Scientist: The target is a DUF190 domain-containing protein, or possibly one domain of it, with this sequence: MKVETQGVLLRMFIGESDQYRGMPLYHAIVLKIRELGMSGATVLRGVEGFGAHSRIHTANILRLSQDLPIVIEVIDTEERIRRLVEYLDRMVPEGLLMTVEGVRIIRYARTPGEGKGTPGQEKG

The binder is a nanobody, numbered sequentially rather than by an antibody scheme, and it starts as: DVQLVESGGGLVQAGGSLRVSCAASGRTPSINAMGWFRQAPGKEREFVAAIQWILGITYYADSVKGRFTISRDSAKNTVYLQMNSLKPEDTAVYYCAAGEGPFLKRKPIERFYDYWGQGTQVTVSS

A model of the two together, with the target as the first chain:
């Protein structure tokens, strides 16, 4: 059974050497996402990139161009993503480059009786 | 493309209030943020307020916090700026802007706004 819901994709763009209280910022953000009980997060490490320094006049964008880029992706409900972004304001007071997109979330529920752990395991 | 049309500017006495609005038309589903910038004669254009379209999160320049409120009507693709406790130094042309690209959560940069309105004059008299 296919279940479709509306959600939000958040992407966060940071440098691999960015720090938060003695740990890599990307790790701190993943830990916060987990603490908030969100659906999950994926950390992507870029193999090459450049910042928009020559095209952008802010110091925050310059830091993205100085390191290999790290992209953190989170897909969740609008409400949970909003809470995360508000937390990020406190973690990164200088600002964090992000993109926000509306997405349809498609999940396939197991057929009843398939496998031993199936009943009540997945809900649409 | 996106077209932006501002309205609601005018003359108001110091201490008064005014609401400006900006209606977006065209390919509006691609907009991630809308906001307001202003430019006084002889000065550079400065950020006033912005709203992230999907999440509804708002940001304000320090000079207007507590006095100005940005809001949106998603059904009408319209953003509003309620300006209270107006001062003569708020006199400027107010520009609506909309962006499809990345969004800095603290302070939107002009480069991230792809579309701009013609501006609406707000004049605050003593």

What is the site like?

Colleague: A helix carrying the target's Ile81, Arg82, Val85 and Asp89 lies beside a strand running from Leu96 to Gly102. The binder reaches this partly hydrophobic surface mainly through CDR2 and CDR3. Every structure and binding outcome here is computed, not measured.

Scientist: Does the binder bind better with N32I, in CDR1?

Colleague: No, it is predicted to bind worse, so Asn32 stays. The asparagine only grazes the target's Val100, and with isoleucine there is no reliable pose. So light a contact doesn't explain the loss.

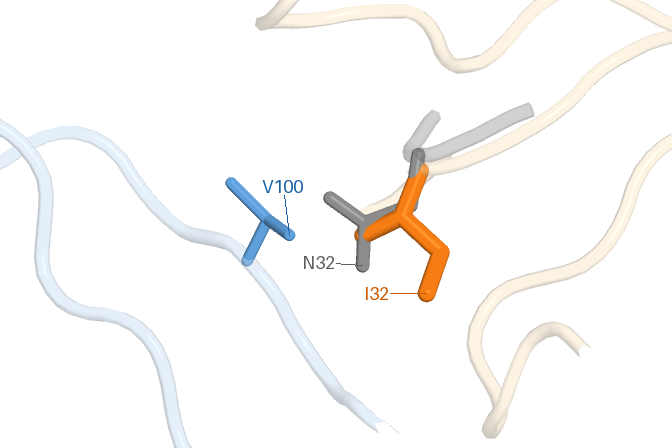
N32I near the target's Val100, with the old side chain gray, the new one orange and target residues blue. Only one of the repeated predictions is pictured each time, with dashes for its possible hydrogen bonds; only those that persist from model to model count as bonds in the text.

Scientist: Does F103R, in CDR3, raise, lower or preserve binding?

Colleague: It raises predicted binding and becomes the best design so far. Phe103 makes a backbone hydrogen bond with the target's Met98, whereas Arg103 lies against Leu97. The pose shifts, and the binder's Pro102 gains a backbone bond with the target's Val100, so the benefit may come from reseating the loop.

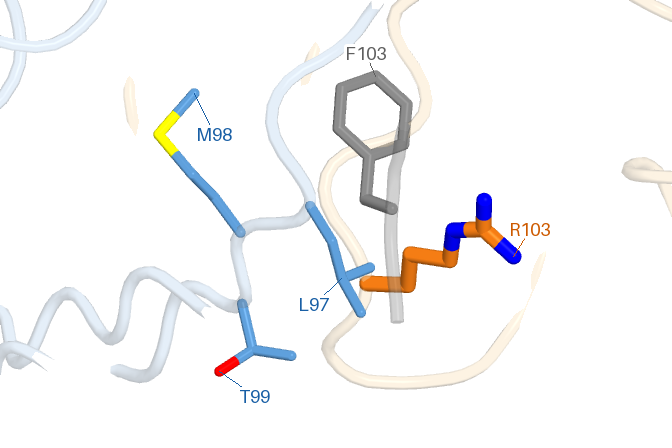
F103R with the target's Leu97, Met98 and Thr99.

Scientist: Suppose R103H and L104W are present. Is it a poorer binder?

Colleague: Yes, far poorer in the prediction, and both are dropped. Arg103 meets the target's Leu97, while Leu104 touches Val85 and Met98 and bonds to the Met98 backbone. The variant has no dependable pose. Tryptophan may be too bulky between helix and strand, but either mutation could be responsible.

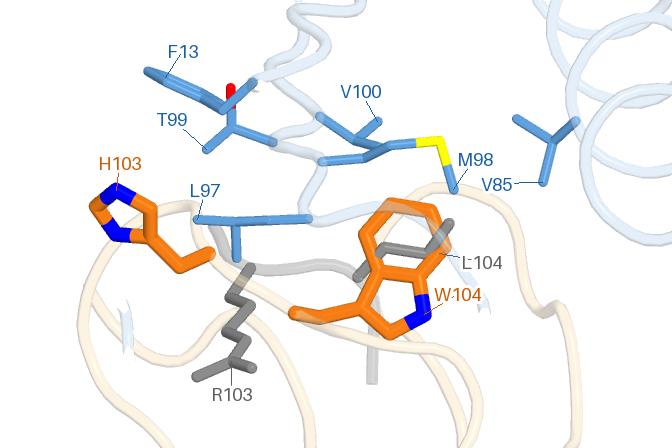
L104W and R103H with target residues including Val85, Leu97 and Met98.

Scientist: Do I57R, R103S, L104Y and R106Y together weaken the hold?

Colleague: Yes, the predicted hold is greatly reduced, and none is kept. The variant cannot be placed with confidence. It replaces CDR2's Ile57, which rests on the target's Arg82 and Val85, and Arg106, which forms a salt bridge with Asp89, along with both CDR3 contacts just discussed. No single cause stands out.

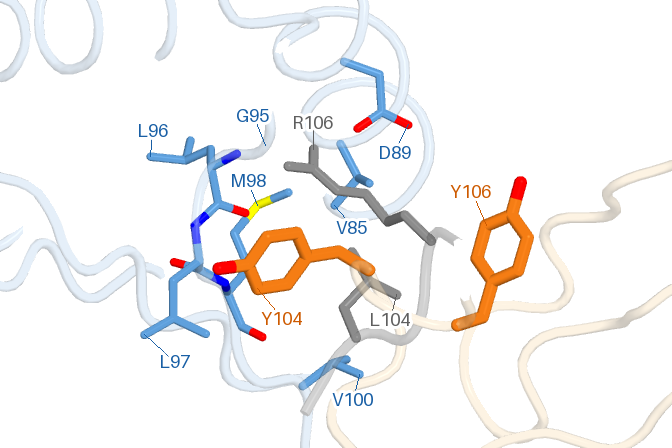
R106Y and L104Y laid onto the earlier design's pose, near target residues including Val85, Asp89 and Met98.

Scientist: Would a variant with E100T and G101A bind better or worse than the best design so far?

Colleague: Far worse, as modelled, so it is set aside. Neither CDR3 residue has a steady target contact beforehand, yet the pose becomes uncertain. The contacts offer no explanation, though a change in loop shape is possible.

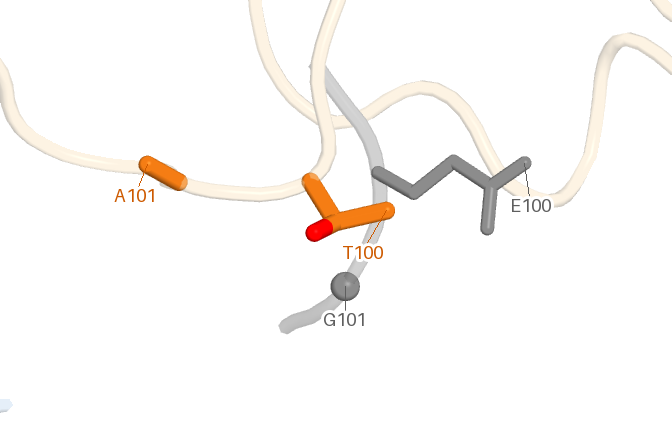
E100T and G101A laid onto the earlier design's pose, with no target residue close enough to draw.

Scientist: Does binding improve with L55E and R106N?

Colleague: No, predicted binding is far worse, and both are discarded. CDR2's Leu55 nestles among the target's Val8, Ile81, Val85 and Val100, where a charged glutamate would probably be costly to bury. Asparagine also cannot reproduce Arg106's salt bridge with the target's Asp89. Either could explain why no convincing pose emerges.

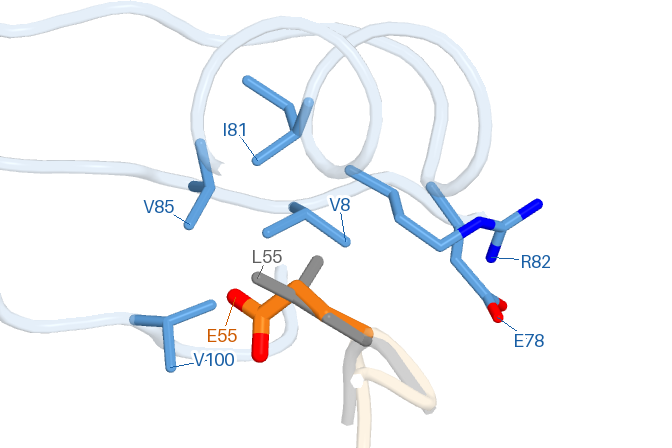
L55E laid onto the earlier design's pose, among target residues including Val8, Ile81, Val85 and Val100.

Scientist: What do Q52L, G99A, G101A and P102I together do to binding?

Colleague: They raise it in the prediction, giving a new best design so far. In CDR2, Gln52 grazes the target's Val100 and Leu52 grazes Val85 instead. In CDR3, position 99 still has no steady contact, but Ala101 now reaches the target's Leu97. Pro102's backbone bond with Val100 gives way to one between Ile102 and Met98, replacing Leu104's bond there.

As the pose shifts, the binder's Asn32 hydrogen-bonds to the target's Val100 backbone, and Tyr59 to Asp89. A new alignment along the strand may be the benefit, but no mutation can be credited alone.

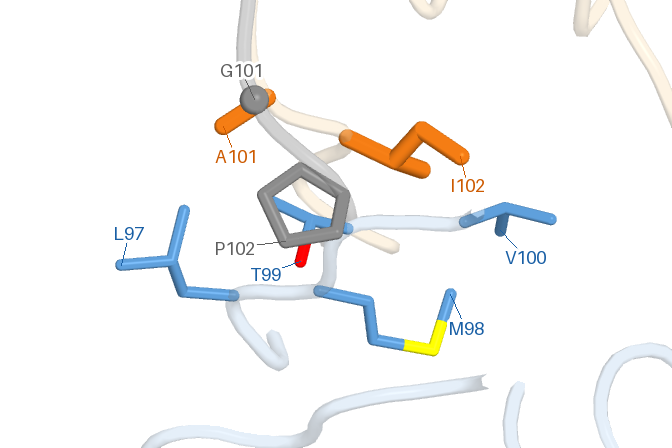
P102I and G101A, with the old binder laid onto the new pose beside the target's Leu97 through Val100.

Scientist: Suppose the binder has L55M. Does it become poorer?

Colleague: Yes, it is expected to be much poorer, so leucine stays. Leu55 fits against the target's Ile81, Arg82, Val85 and Val100, and methionine yields no trustworthy pose. Both are hydrophobic, which suggests that leucine's branched shape matters too.

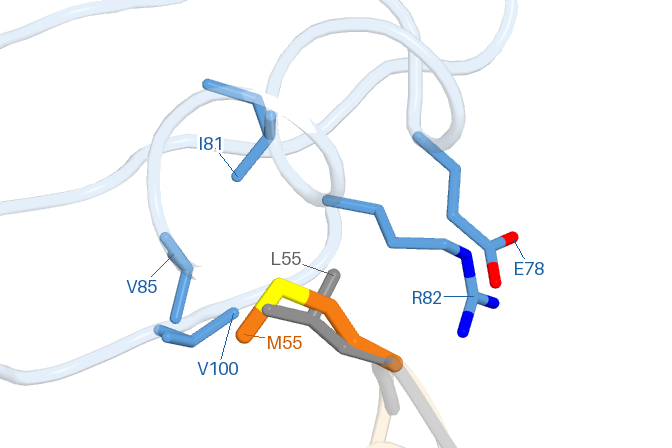
L55M with the target's Glu78, Ile81, Arg82, Val85 and Val100.

Scientist: Does E100T alone reduce the hold?

Colleague: No, the predicted hold becomes firmer, and this is now the best design so far. Both glutamate and threonine only brush the target's Thr99, while the binder's Lys105 gains contact with Glu94. Shedding a negative charge near a target rich in acidic residues may help. This mutation was part of an earlier losing pair, so its context seems to matter.

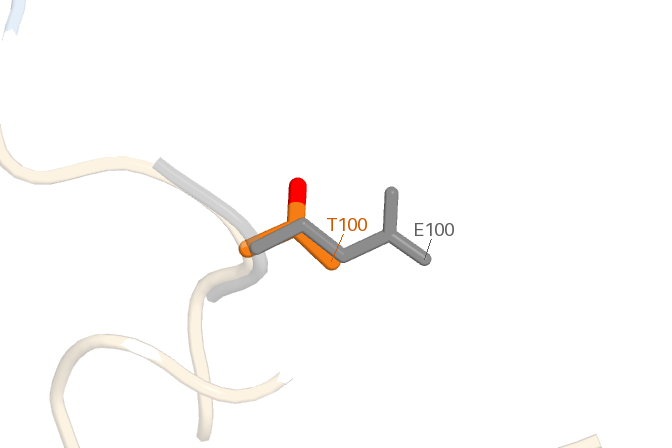
E100T, with no target residue close enough to draw.

Scientist: Would the variant with L55I, I57F, Y59P and L104V bind better or worse?

Colleague: Far worse by prediction, and it is not kept. Leu55 and Ile57 cover the target's helix, Tyr59 hydrogen-bonds to Asp89, and Leu104 spans helix and strand. No reliable pose survives their replacement. Proline cannot make tyrosine's side-chain bond, and the others alter the fit, but their effects can't be separated.

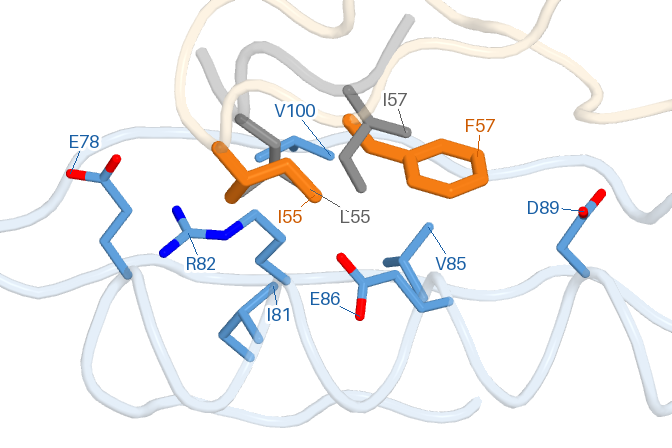
L55I and I57F with target residues including Ile81, Arg82, Val85 and Glu86.

Scientist: Does it bind better with R106K and K107L?

Colleague: Yes, predicted binding is better, and both carry forward. Arg106 by now only skims the target's Pro93, and Lys106 similarly skims Glu94. Position 107 has no steady contact either way. The binder's Lys105 gains a hydrogen bond to the target's Asp89 backbone, so the benefit may be indirect.

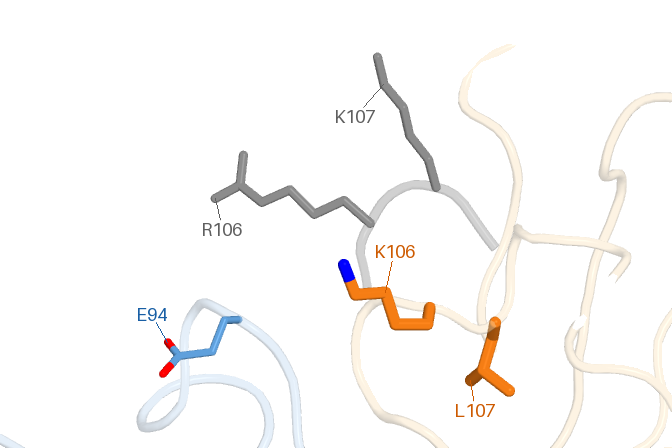
R106K and K107L, with the old binder laid onto the new pose near the target's Glu94.

Scientist: Do I54L, Y59P, R103K and L104F raise, lower or preserve binding?

Colleague: They lower predicted binding sharply, and all are left behind. Ile54 lies against the target's Val100 and Glu101, and Arg103 here bonds to the backbone of its His57. The variant alters both, removes the Tyr59 hydroxyl and enlarges residue 104. It has no credible pose, and the blame can't be assigned.

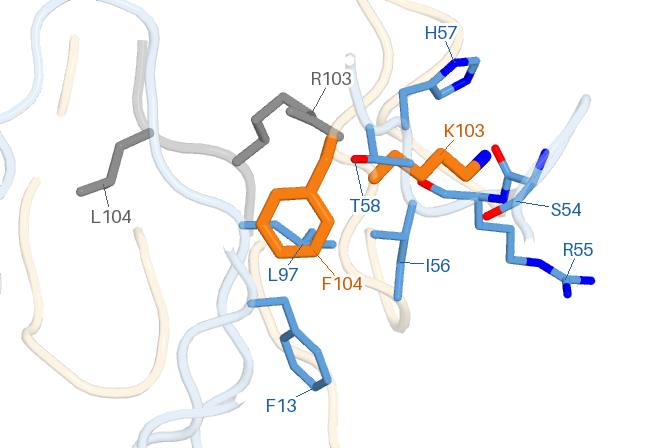
L104F and R103K laid onto the earlier design's pose, near target residues including Phe13, His57 and Leu97.

Scientist: Suppose K105G and F112S are present. Is the binder poorer?

Colleague: No, it is modelled as a better one and becomes the best design so far. Lys105 bonds to the target's Asp89 backbone and touches Pro93 and Gly95, all of which Gly105 merely grazes. Ser112 loses Phe112's contact with the target's His57. Lost contacts don't explain a gain, though glycine might let CDR3 turn more easily.

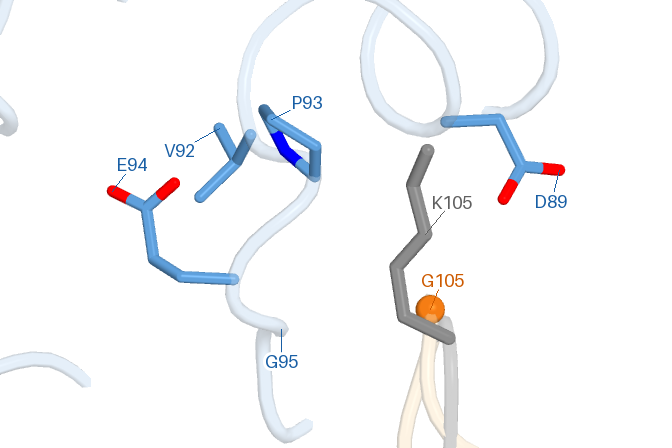
K105G with the target's Asp89 and Val92 through Gly95.

Scientist: Does I102P loosen the hold?

Colleague: Yes, the predicted hold is much looser, so Ile102 stays. It rests against the target's Met98 and pairs with its backbone, whereas proline leaves the pose uncertain. Proline was accommodated in the earlier poses, but it lacks a backbone NH and restricts the chain, which probably conflicts with the present pairing.

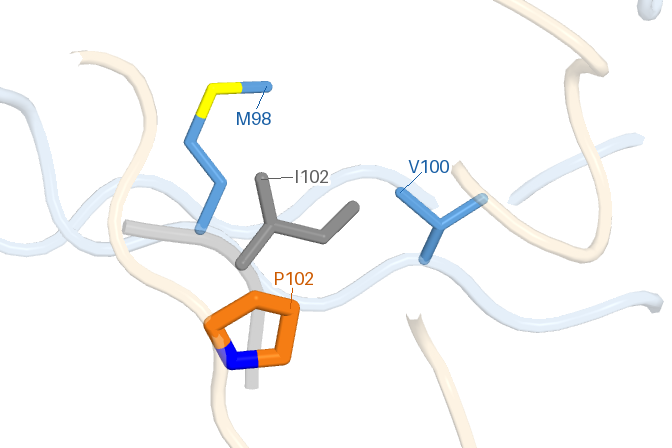
I102P with the target's Met98 and Val100.

Scientist: Would the L104H variant bind better or worse?

Colleague: Far worse in the prediction, so leucine remains. Leu104 contacts the target's Val85, Leu88, Asp89, Leu96 and Met98. Histidine keeps the backbone bond with Leu96 and adds hydrogen bonds to Leu88 and Asp89, but loses Val85. Those bonds apparently cannot pay for a polar ring in a largely hydrophobic groove.

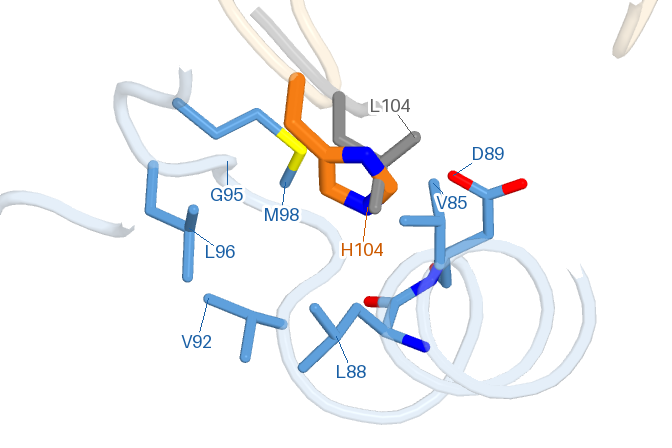
L104H among target residues including Val85, Leu88, Asp89, Leu96 and Met98.

Scientist: Does the binder do better with I54S?

Colleague: No, its predicted binding is worse, and Ile54 is retained. Isoleucine covers the target's Val100 and Glu101, while serine reaches only Val100. The small polar side chain probably buries less of the strand.

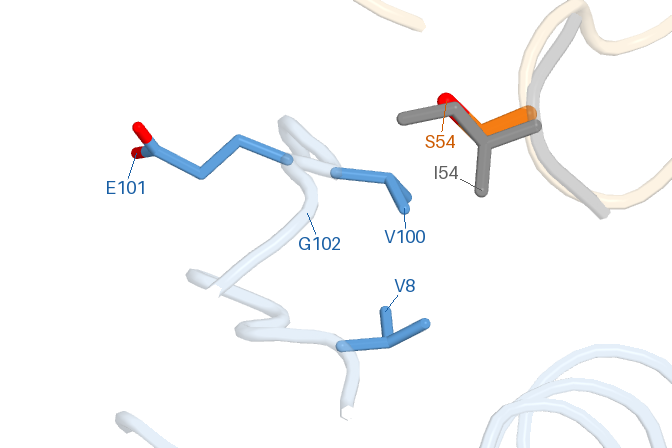
I54S with the target's Val8, Val100, Glu101 and Gly102.

Scientist: Does E110P raise, lower or preserve binding?

Colleague: It roughly preserves predicted binding, so the best design so far is unchanged. Neither side chain at this CDR3 position makes steady contact with the target, which fits the lack of effect.

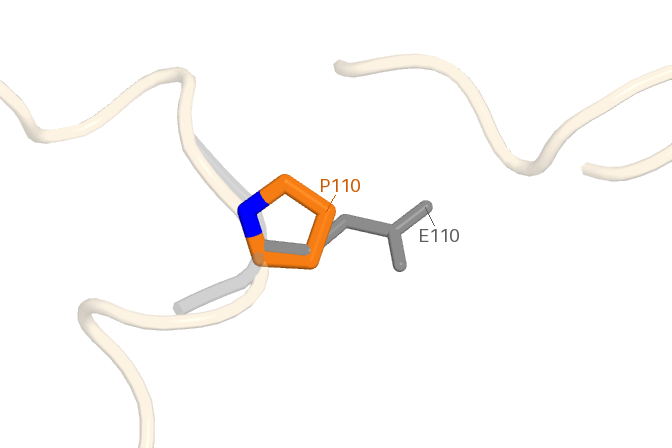
E110P, with no target residue close enough to draw.

Scientist: Which design comes out best overall?

Colleague: The one carrying Q52L, G99A, E100T, G101A, P102I, F103R, K105G, R106K, K107L and F112S. It has a confidently modelled interface and is predicted to bind far better than the start. Its sequence is: DVQLVESGGGLVQAGGSLRVSCAASGRTPSINAMGWFRQAPGKEREFVAAILWILGITYYADSVKGRFTISRDSAKNTVYLQMNSLKPEDTAVYYCAAATAIRLGKLPIERSYDYWGQGTQVTVSS

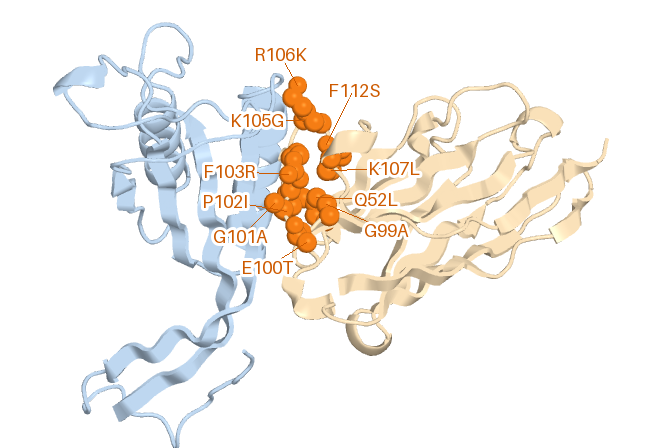
The final complex, with the target pale blue, the binder pale orange and side chains that differ from the start as orange spheres.

Scientist: So what does this target want from a binder?

Colleague: The predictions favor aliphatic side chains across its helix and strand. In CDR2, that means Ile54 over the target's Val100 and Glu101, Leu55 against Ile81, Val85 and Val100, and Ile57 along the helix. The binder's Tyr59 and Asn32 add hydrogen bonds to the target's Asp89 and the Val100 backbone.

In CDR3, they favor backbone pairing, Ile102 with the target's Met98 and Leu104 with Leu96. Leu104's side chain fills the groove, and Arg103 lies against the target's Leu97. Threonine is preferred to glutamate at binder position 100, although it makes little contact.

The mutations to avoid, on these predictions, are a small polar residue at binder position 54, methionine at 55, isoleucine at 32, proline at 102 in this pose, and histidine at 104. Aromatic replacements at 104 also appear only in losing variants, though never alone. Close hydrophobic fit and strand pairing seem to count for more than extra side-chain hydrogen bonds.